Interface requirements of a nanobody designed against a DUF3194 protein

The starting design is a 124-residue nanobody that lays its CDR3 loop along a strand of the target, a DUF3194 domain-containing protein from Thermofilaceae. All structures and binding effects described here are computed, not measured.

Target sequence: MSRPYFDGVVDLVLQYILKRVEEELPHDPSLQVAVSISMGEDWPYEFSIEVQLDSRVYDRERLEKTVNKIIEEAVKIAEKALREKGLAPLP

Starting design: QVQLVESGGGLVQPGGSLRLSCAASGFTVSSVDMAWFRQAPGKEREGVSWLNGASGITTYVDSVKDRFTISRHNANNTVYLQMNMLKPEDTAIYYCAAIEILRTRRKATRIAYWGQGTQVTVSS

This is the structural model for those sequences.
Amino acid sequence: MSRPYFDGVVDLVLQYILKRVEEELPHDPSLQVAVSISMGEDWPYEFSIEVQLDSRVYDRERLEKTVNKIIEEAVKIAEKALREKGLAPLP
Amino acid sequence: QVQLVESGGGLVQPGGSLRLSCAASGFTVSSVDMAWFRQAPGKEREGVSWLNGASGITTYVDSVKDRFTISRHNANNTVYLQMNMLKPEDTAIYYCAAIEILRTRRKATRIAYWGQGTQVTVSS
């Protein structure tokens, strides 16, 4: 049996990313979003977050800047959510 | 390539002290978070102590607070765990960990590196 709290963290981070993408790149029905999150089961809780955006409206530079910004935010959200897992003073 | 080598473990009586060392290569210990964790027989791994790389702030699990001290020595790229007033429940394999965020254009990965560990046994 895995740790149910980790399933909640993956969902929390995913929902955060999707919300922020919509806020940063509004009104674009061509926008395609691919998010991949993997999460380790034990301290120190390794993880990986990947975001890909594709759009016929926004140019590549805008998409890349948006991805960079949202990934930094998502990392902070992930670390905050994991803080209660024993001694993980997630900064 | 990242490498962490722990040393300083051993057999000690209750109330005794040990100093664990974690020699690092392939990165600078002040540039990442450094931590000690331990695993006792039949138990899950637990974090023991954390040293935030940027701020230098240290944190300890309650069971070792005021008995253990994490520190780093940048000149020799080594992190230490000073363990005082040792108790039988501190018996475990102790691991040093380095934790960093690797970034590419669209991916962030929080990766931990750790060595093979050093055994600490506290017994009468």

Residues are numbered sequentially along each chain, without an antibody numbering scheme. Binder residues Arg106, Ala108 and Arg110 form backbone hydrogen bonds with target Val51, Ile49 and Phe47, as neighbouring strands do in a sheet. The side chains of binder Arg105, Arg103 and Arg110 form salt bridges with Glu64, Glu72 and Glu79 on the target's helical surface. The body of the nanobody rests against target loop residues Trp43, Pro44 and Pro89. Each variant carries one replacement in the template, meaning the best binder design at that point.

(1) Variant Ala108 to Gly is predicted to behave as a severely compromised binder. In the template, this CDR3 alanine pairs through its backbone with target Ile49, whereas the variant cannot be placed reliably on the target. Glycine retains the atoms needed for that bond, so the likely cause is added flexibility in a segment that must lie extended. Alanine is retained.

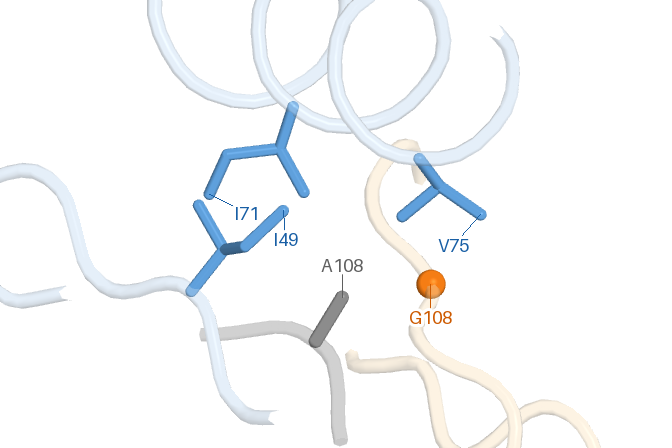
Ala108 to Gly, overlaid on the template's pose, with the old side chain in gray, the new residue in orange and target Ile49, Ile71 and Val75 in blue. Only one of the repeated predictions is pictured each time, with dashes for its possible hydrogen bonds; the description keeps to bonds found in a majority of the models.

(2) In the Arg103 to Gly variant, the modelled association with the target is far weaker than in the template. This CDR3 arginine hydrogen-bonds to target Asn68, lies against Ile71 and pairs with Glu72. Glycine offers none of these side-chain interactions and may also loosen the loop. No dependable binding mode emerges, and the template stands.

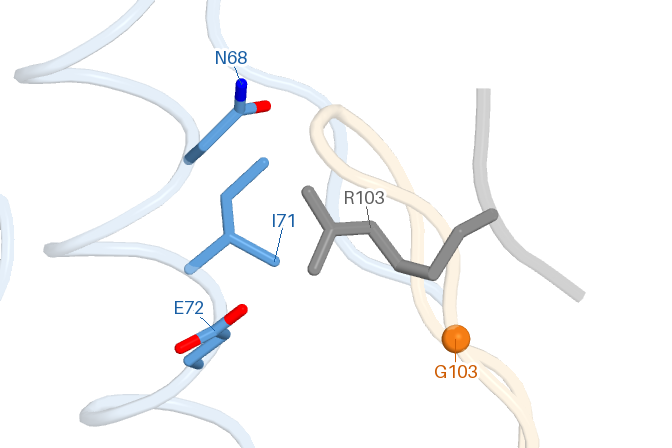
Arg103 to Gly, shown with target Asn68, Ile71 and Glu72.

(3) Computed against the template, Arg106 to Gln is positive for binding. The backbone bond from this CDR3 position to target Val51 persists, while the packing against Gln52 disappears. The contacts do not explain the gain, although they suggest that strand pairing matters more here than a positive charge. Gln106 is carried forward.

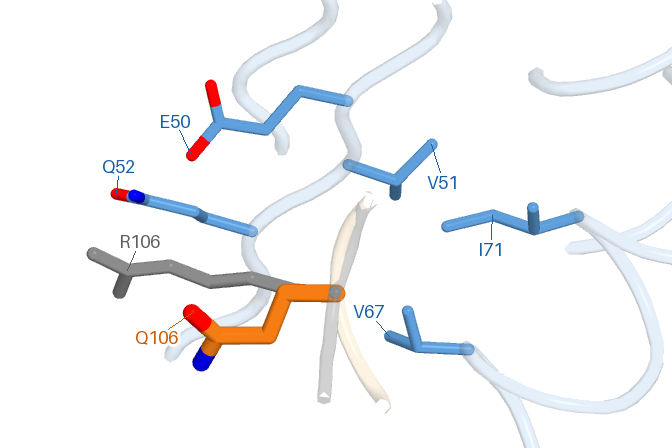
Arg106 to Gln, shown with target Glu50, Val51 and Gln52.

(4) Relative to the template, Arg103 to Ile is predicted to strongly disfavor complex formation. The arginine at this stage bonds to target Asn68 and packs against Ile71, while the variant has no convincing placement. A short, branched hydrocarbon apparently cannot substitute for a long side chain with a polar tip. The replacement is discarded.

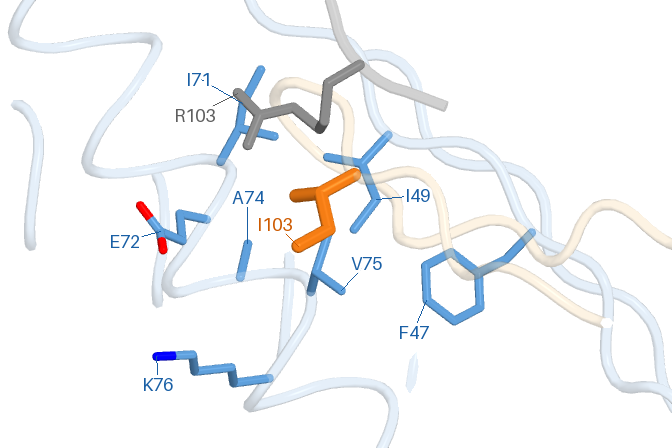
Arg103 to Ile, overlaid on the template's pose, with target residues including Ile71, Glu72 and Val75.

(5) Variant Ile99 to Trp behaves as an improved binder in the prediction. Isoleucine, early in CDR3, touches target Pro44. Tryptophan packs against Trp43 and hydrogen-bonds to the Pro44 backbone, plausibly because the indole combines a broad face with an NH donor. The nanobody also shifts: its Arg45 meets target Trp43, and its Asp33 pairs with target Arg83 while approaching the like-charged Glu79. Binder Arg110 gives up its bond to Pro44. Trp99 enters the template.

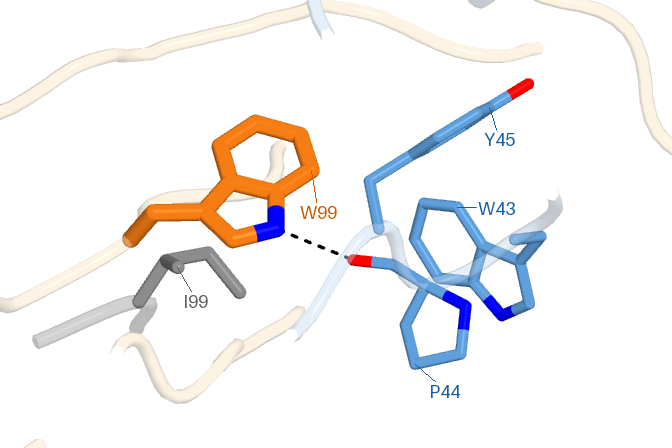
Ile99 to Trp, shown with target Trp43, Pro44 and Tyr45.

(6) In the Arg105 to Thr variant, predicted binding is about as strong as in the template. This CDR3 arginine now only grazes target Glu64 and Val67, and threonine rests against Glu64. The long, charged side chain seems to contribute little in this pose. The template keeps Arg105.

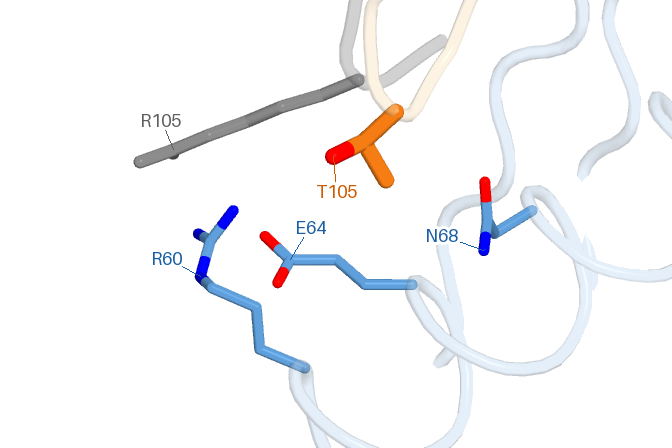
Arg105 to Thr, shown with target Arg60, Glu64 and Asn68.

(7) The computed outcome of Arg110 to Phe is strongly negative for binding. Both residues pair with and pack against target Phe47 from CDR3, but phenylalanine forfeits the salt bridge to Glu79 and the hydrogen bond to the Tyr45 backbone. In a shifted pose, its ring contacts target Val75, Ala78, Glu79, Leu82 and Leu87. This wider packing apparently fails to repay the lost polar interactions, and arginine stays.

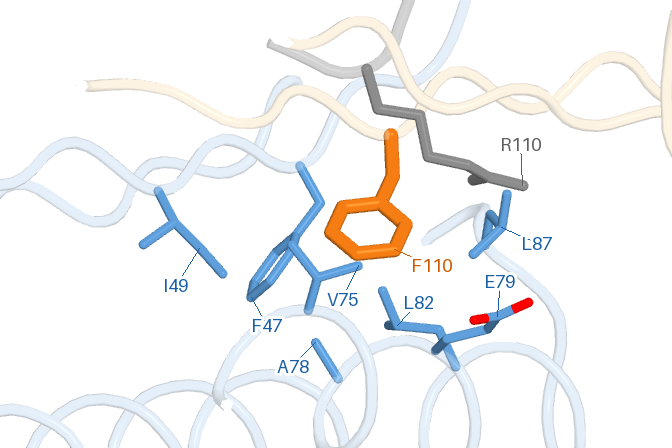
Arg110 to Phe, with target residues including Phe47, Val75, Glu79 and Leu82.

(8) Relative to the template, Ala97 to Phe is predicted to favor complex formation. Alanine at the base of CDR3 touches target Trp43, whereas phenylalanine spans Pro44 and Pro89, linking two target loops. As the pose adjusts, binder Trp50 bonds to the Pro89 backbone and trades target Leu87 for Pro91. Binder Asp33 leaves target Arg83 for Leu90, and binder Arg45 leaves Trp43. Aromatic rings pack well against prolines, which may explain the gain together with the rearrangement. Phe97 is carried forward.

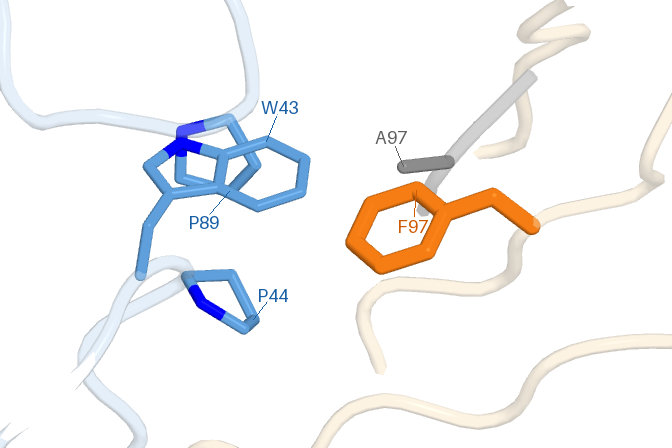
Ala97 to Phe, shown with target Trp43, Pro44 and Pro89.

(9) Variant Trp99 to Ile is modelled as a compromised binder. Tryptophan now covers target Pro44, Glu46, Pro89 and Leu90, of which the restored isoleucine reaches only Pro89. Binder Phe97 repacks, and Trp50 loses its bond to the target backbone. The large ring thus appears useful even with Phe97 present, and it is kept.

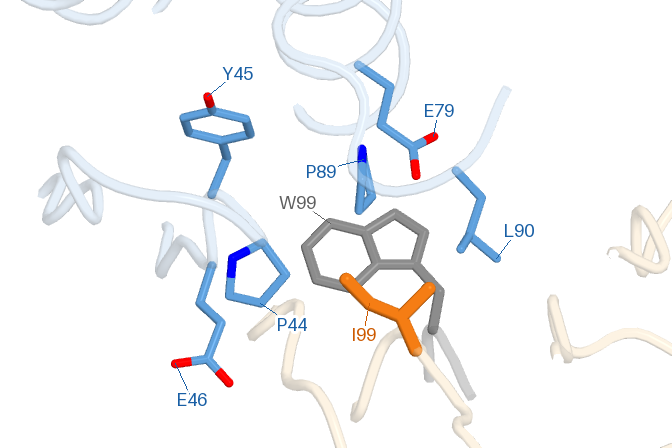
Trp99 to Ile, with target residues including Pro44, Glu46, Pro89 and Leu90.

(10) In the Ala108 to Pro variant, binding is expected to be far weaker than in the template. Alanine's backbone pairing with target Ile49 gives way to a complex of uncertain geometry. Proline lacks an amide hydrogen and, like glycine, is a poor strand former, so both results point to a need for regular strand structure. The template is unchanged.

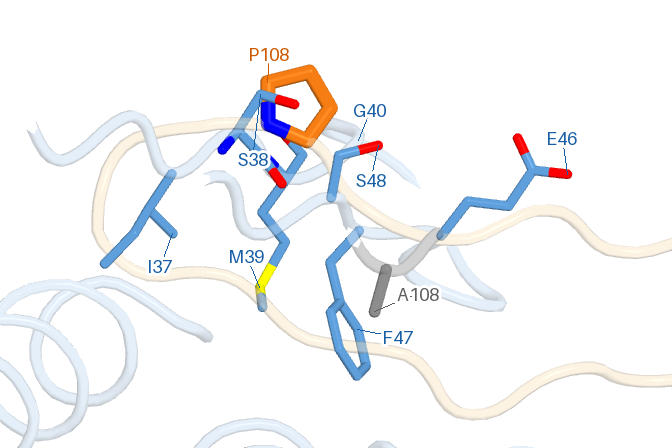
Ala108 to Pro, overlaid on the template's pose, with target residues including Glu46, Phe47 and Ser48.

(11) Computed against the template, Trp99 to Gln is strongly negative for binding. Glutamine keeps the contact with target Leu90 but loses Pro44, Glu46 and Pro89, and binder Thr59 parts from target Pro91. A flexible polar side chain is probably ill suited to this largely nonpolar site. Tryptophan remains.

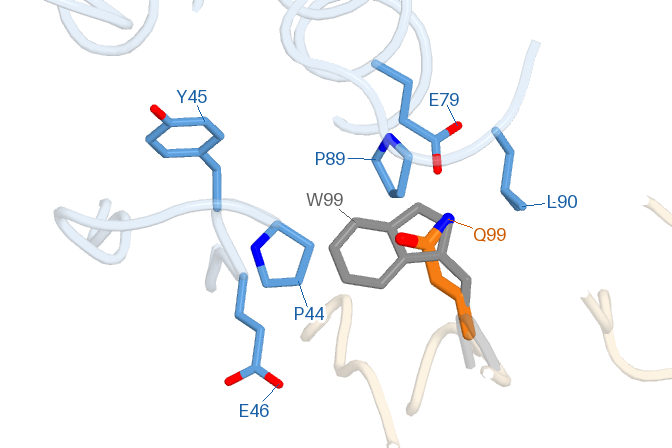
Trp99 to Gln, with target residues including Pro44, Glu46, Pro89 and Leu90.

(12) Relative to the template that now contains Phe97, Arg110 to Phe is predicted to strongly disfavor complex formation. The backbone bond to target Phe47 survives, but the Glu79 salt bridge is again exchanged for packing around Val75, Ala78 and Leu82. The nanobody moves toward target Arg83 and Lys85, losing contacts with Trp43 and Pro89. Arginine is retained, and its charge pairing may help set the orientation of the whole binder.

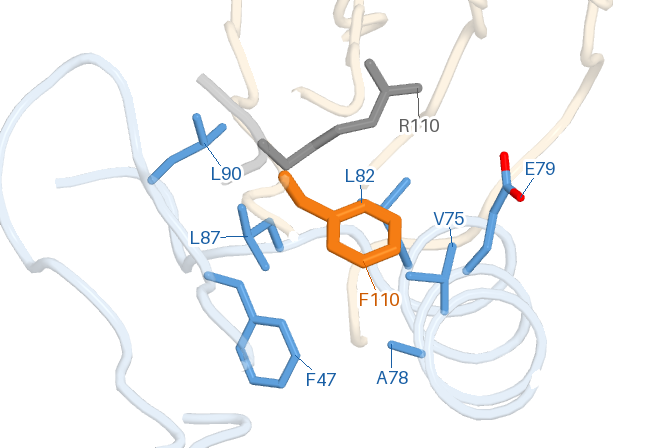
Arg110 to Phe, with target residues including Phe47, Ala78, Glu79 and Leu82.

(13) Variant Trp99 to Tyr is predicted to behave as a weaker binder. Tyrosine preserves the packing against target Pro89 and Leu90 but does not reach Pro44 or Glu46. Aromatic character alone therefore seems insufficient, with the fused rings of tryptophan needed to span both loops. The replacement is not adopted.

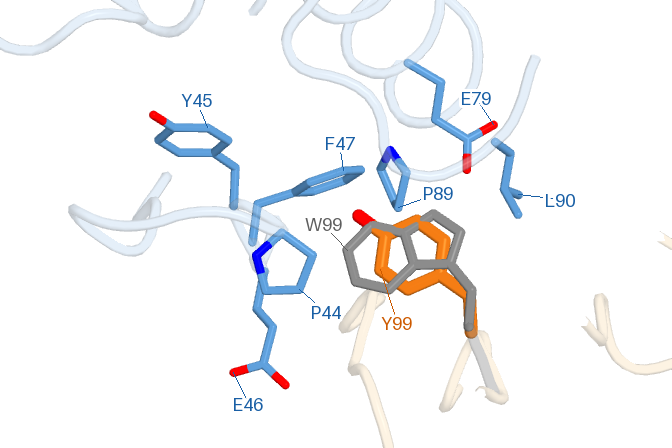
Trp99 to Tyr, with target residues including Pro44, Glu46, Pro89 and Leu90.

(14) In the Arg103 to Ile variant of the present template, modelled binding is weaker. The bond to target Asn68 and the packing against Ile71 are replaced by a glancing contact with Glu72, and binder Trp50, Thr59 and Phe97 lose some loop contacts, although Phe97 gains others. The penalty is milder than in variant 4, perhaps because the aromatic residues now support the complex. Arg103 stays.

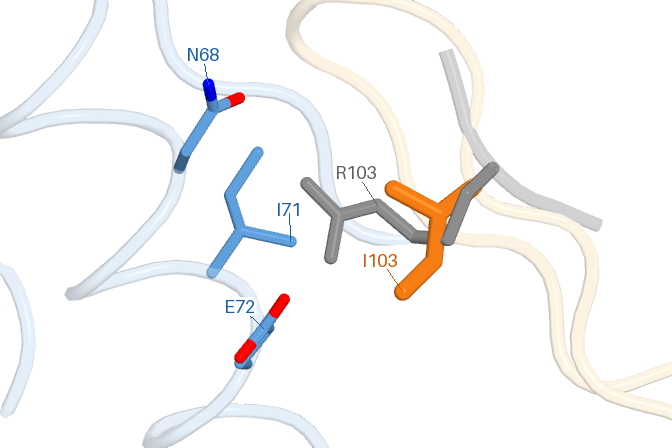
Arg103 to Ile, shown with target Asn68, Ile71 and Glu72.

(15) The computed outcome of Thr59 to Pro is essentially flat for binding. Either residue at this CDR2 position rests against target Pro91, which suggests that the contact needs only a small packing surface and no hydroxyl group. The template keeps threonine.

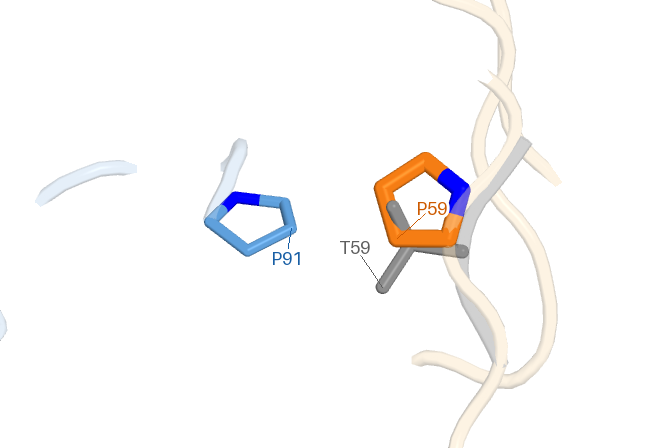
Thr59 to Pro, shown with target Pro91.

(16) Relative to the template, Thr109 to Val is expected to greatly disfavor complex formation. Threonine, within the paired stretch of CDR3, hydrogen-bonds to target Ser48, and the variant yields no trustworthy arrangement. Valine has nearly the same shape with a methyl in place of the hydroxyl, so the lost hydrogen bond is the probable cause. Threonine is retained.

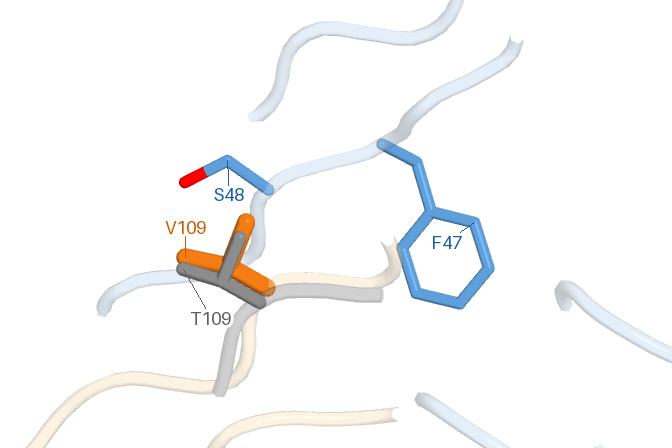
Thr109 to Val, overlaid on the template's pose, with target Phe47 and Ser48.

(17) Variant Thr109 to Gly is modelled as a severely compromised binder. Glycine loses the bond to target Ser48 and merely brushes the strand from Phe47 to Ile49. Binder Arg103 regains its salt bridge with target Glu72, but Asp33, Trp50 and Thr59 lose contacts with the target's terminal loop. The missing hydroxyl is again the likely explanation, possibly compounded by flexibility, and the template stands.

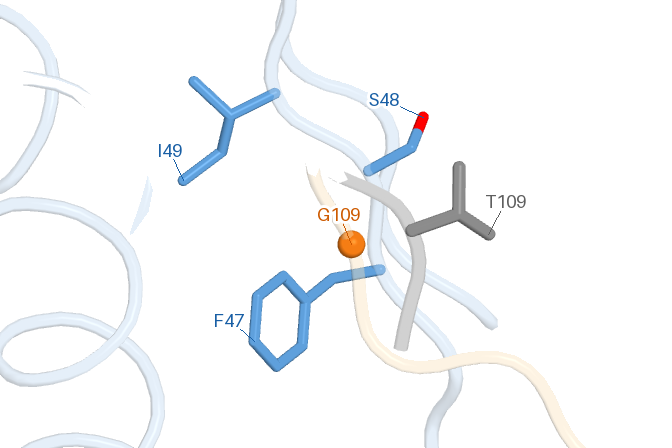
Thr109 to Gly, shown with target Phe47, Ser48 and Ile49.

The best design overall is variant 8, which combines Arg106 to Gln, Ile99 to Trp and Ala97 to Phe. It is predicted to bind far better than the starting design, and its interface is modelled with confidence.

Final design: QVQLVESGGGLVQPGGSLRLSCAASGFTVSSVDMAWFRQAPGKEREGVSWLNGASGITTYVDSVKDRFTISRHNANNTVYLQMNMLKPEDTAIYYCFAWEILRTRQKATRIAYWGQGTQVTVSS

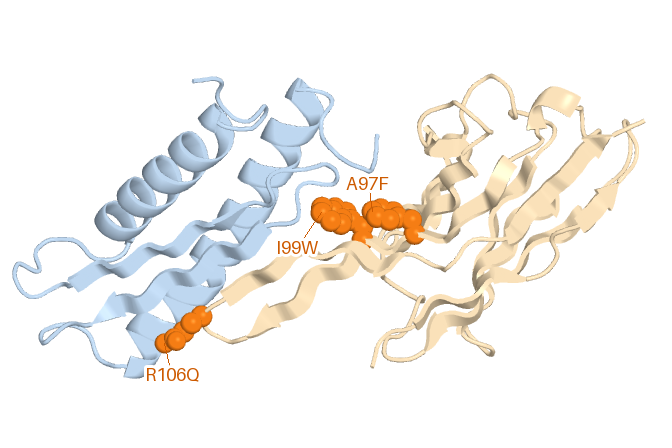
The final complex, with the target in pale blue, the binder in pale orange and the side chains that differ from the start as orange spheres.

Against this target, the predictions favor a CDR3 that pairs with the strand from Phe47 to Val51 through binder positions 106, 108 and 110. Glutamine is preferred to arginine at 106, alanine suits 108, and threonine at 109 supplies a hydroxyl for target Ser48. Long, positively charged side chains are favored facing the helical surface, with binder Arg103 reaching target Asn68 and Ile71, and Arg110 pairing with Glu79. The target loops around Pro44 and Pro89 are best matched by large aromatic residues, phenylalanine at binder position 97 and tryptophan at 99. Positions 59 and 105 appear more tolerant, on the evidence of one replacement each. The predictions argue against glycine or proline in the paired segment, loss of the hydroxyl at 109, smaller residues at 99, and the exchange of Arg103 or Arg110 for nonpolar side chains, even where these add packing.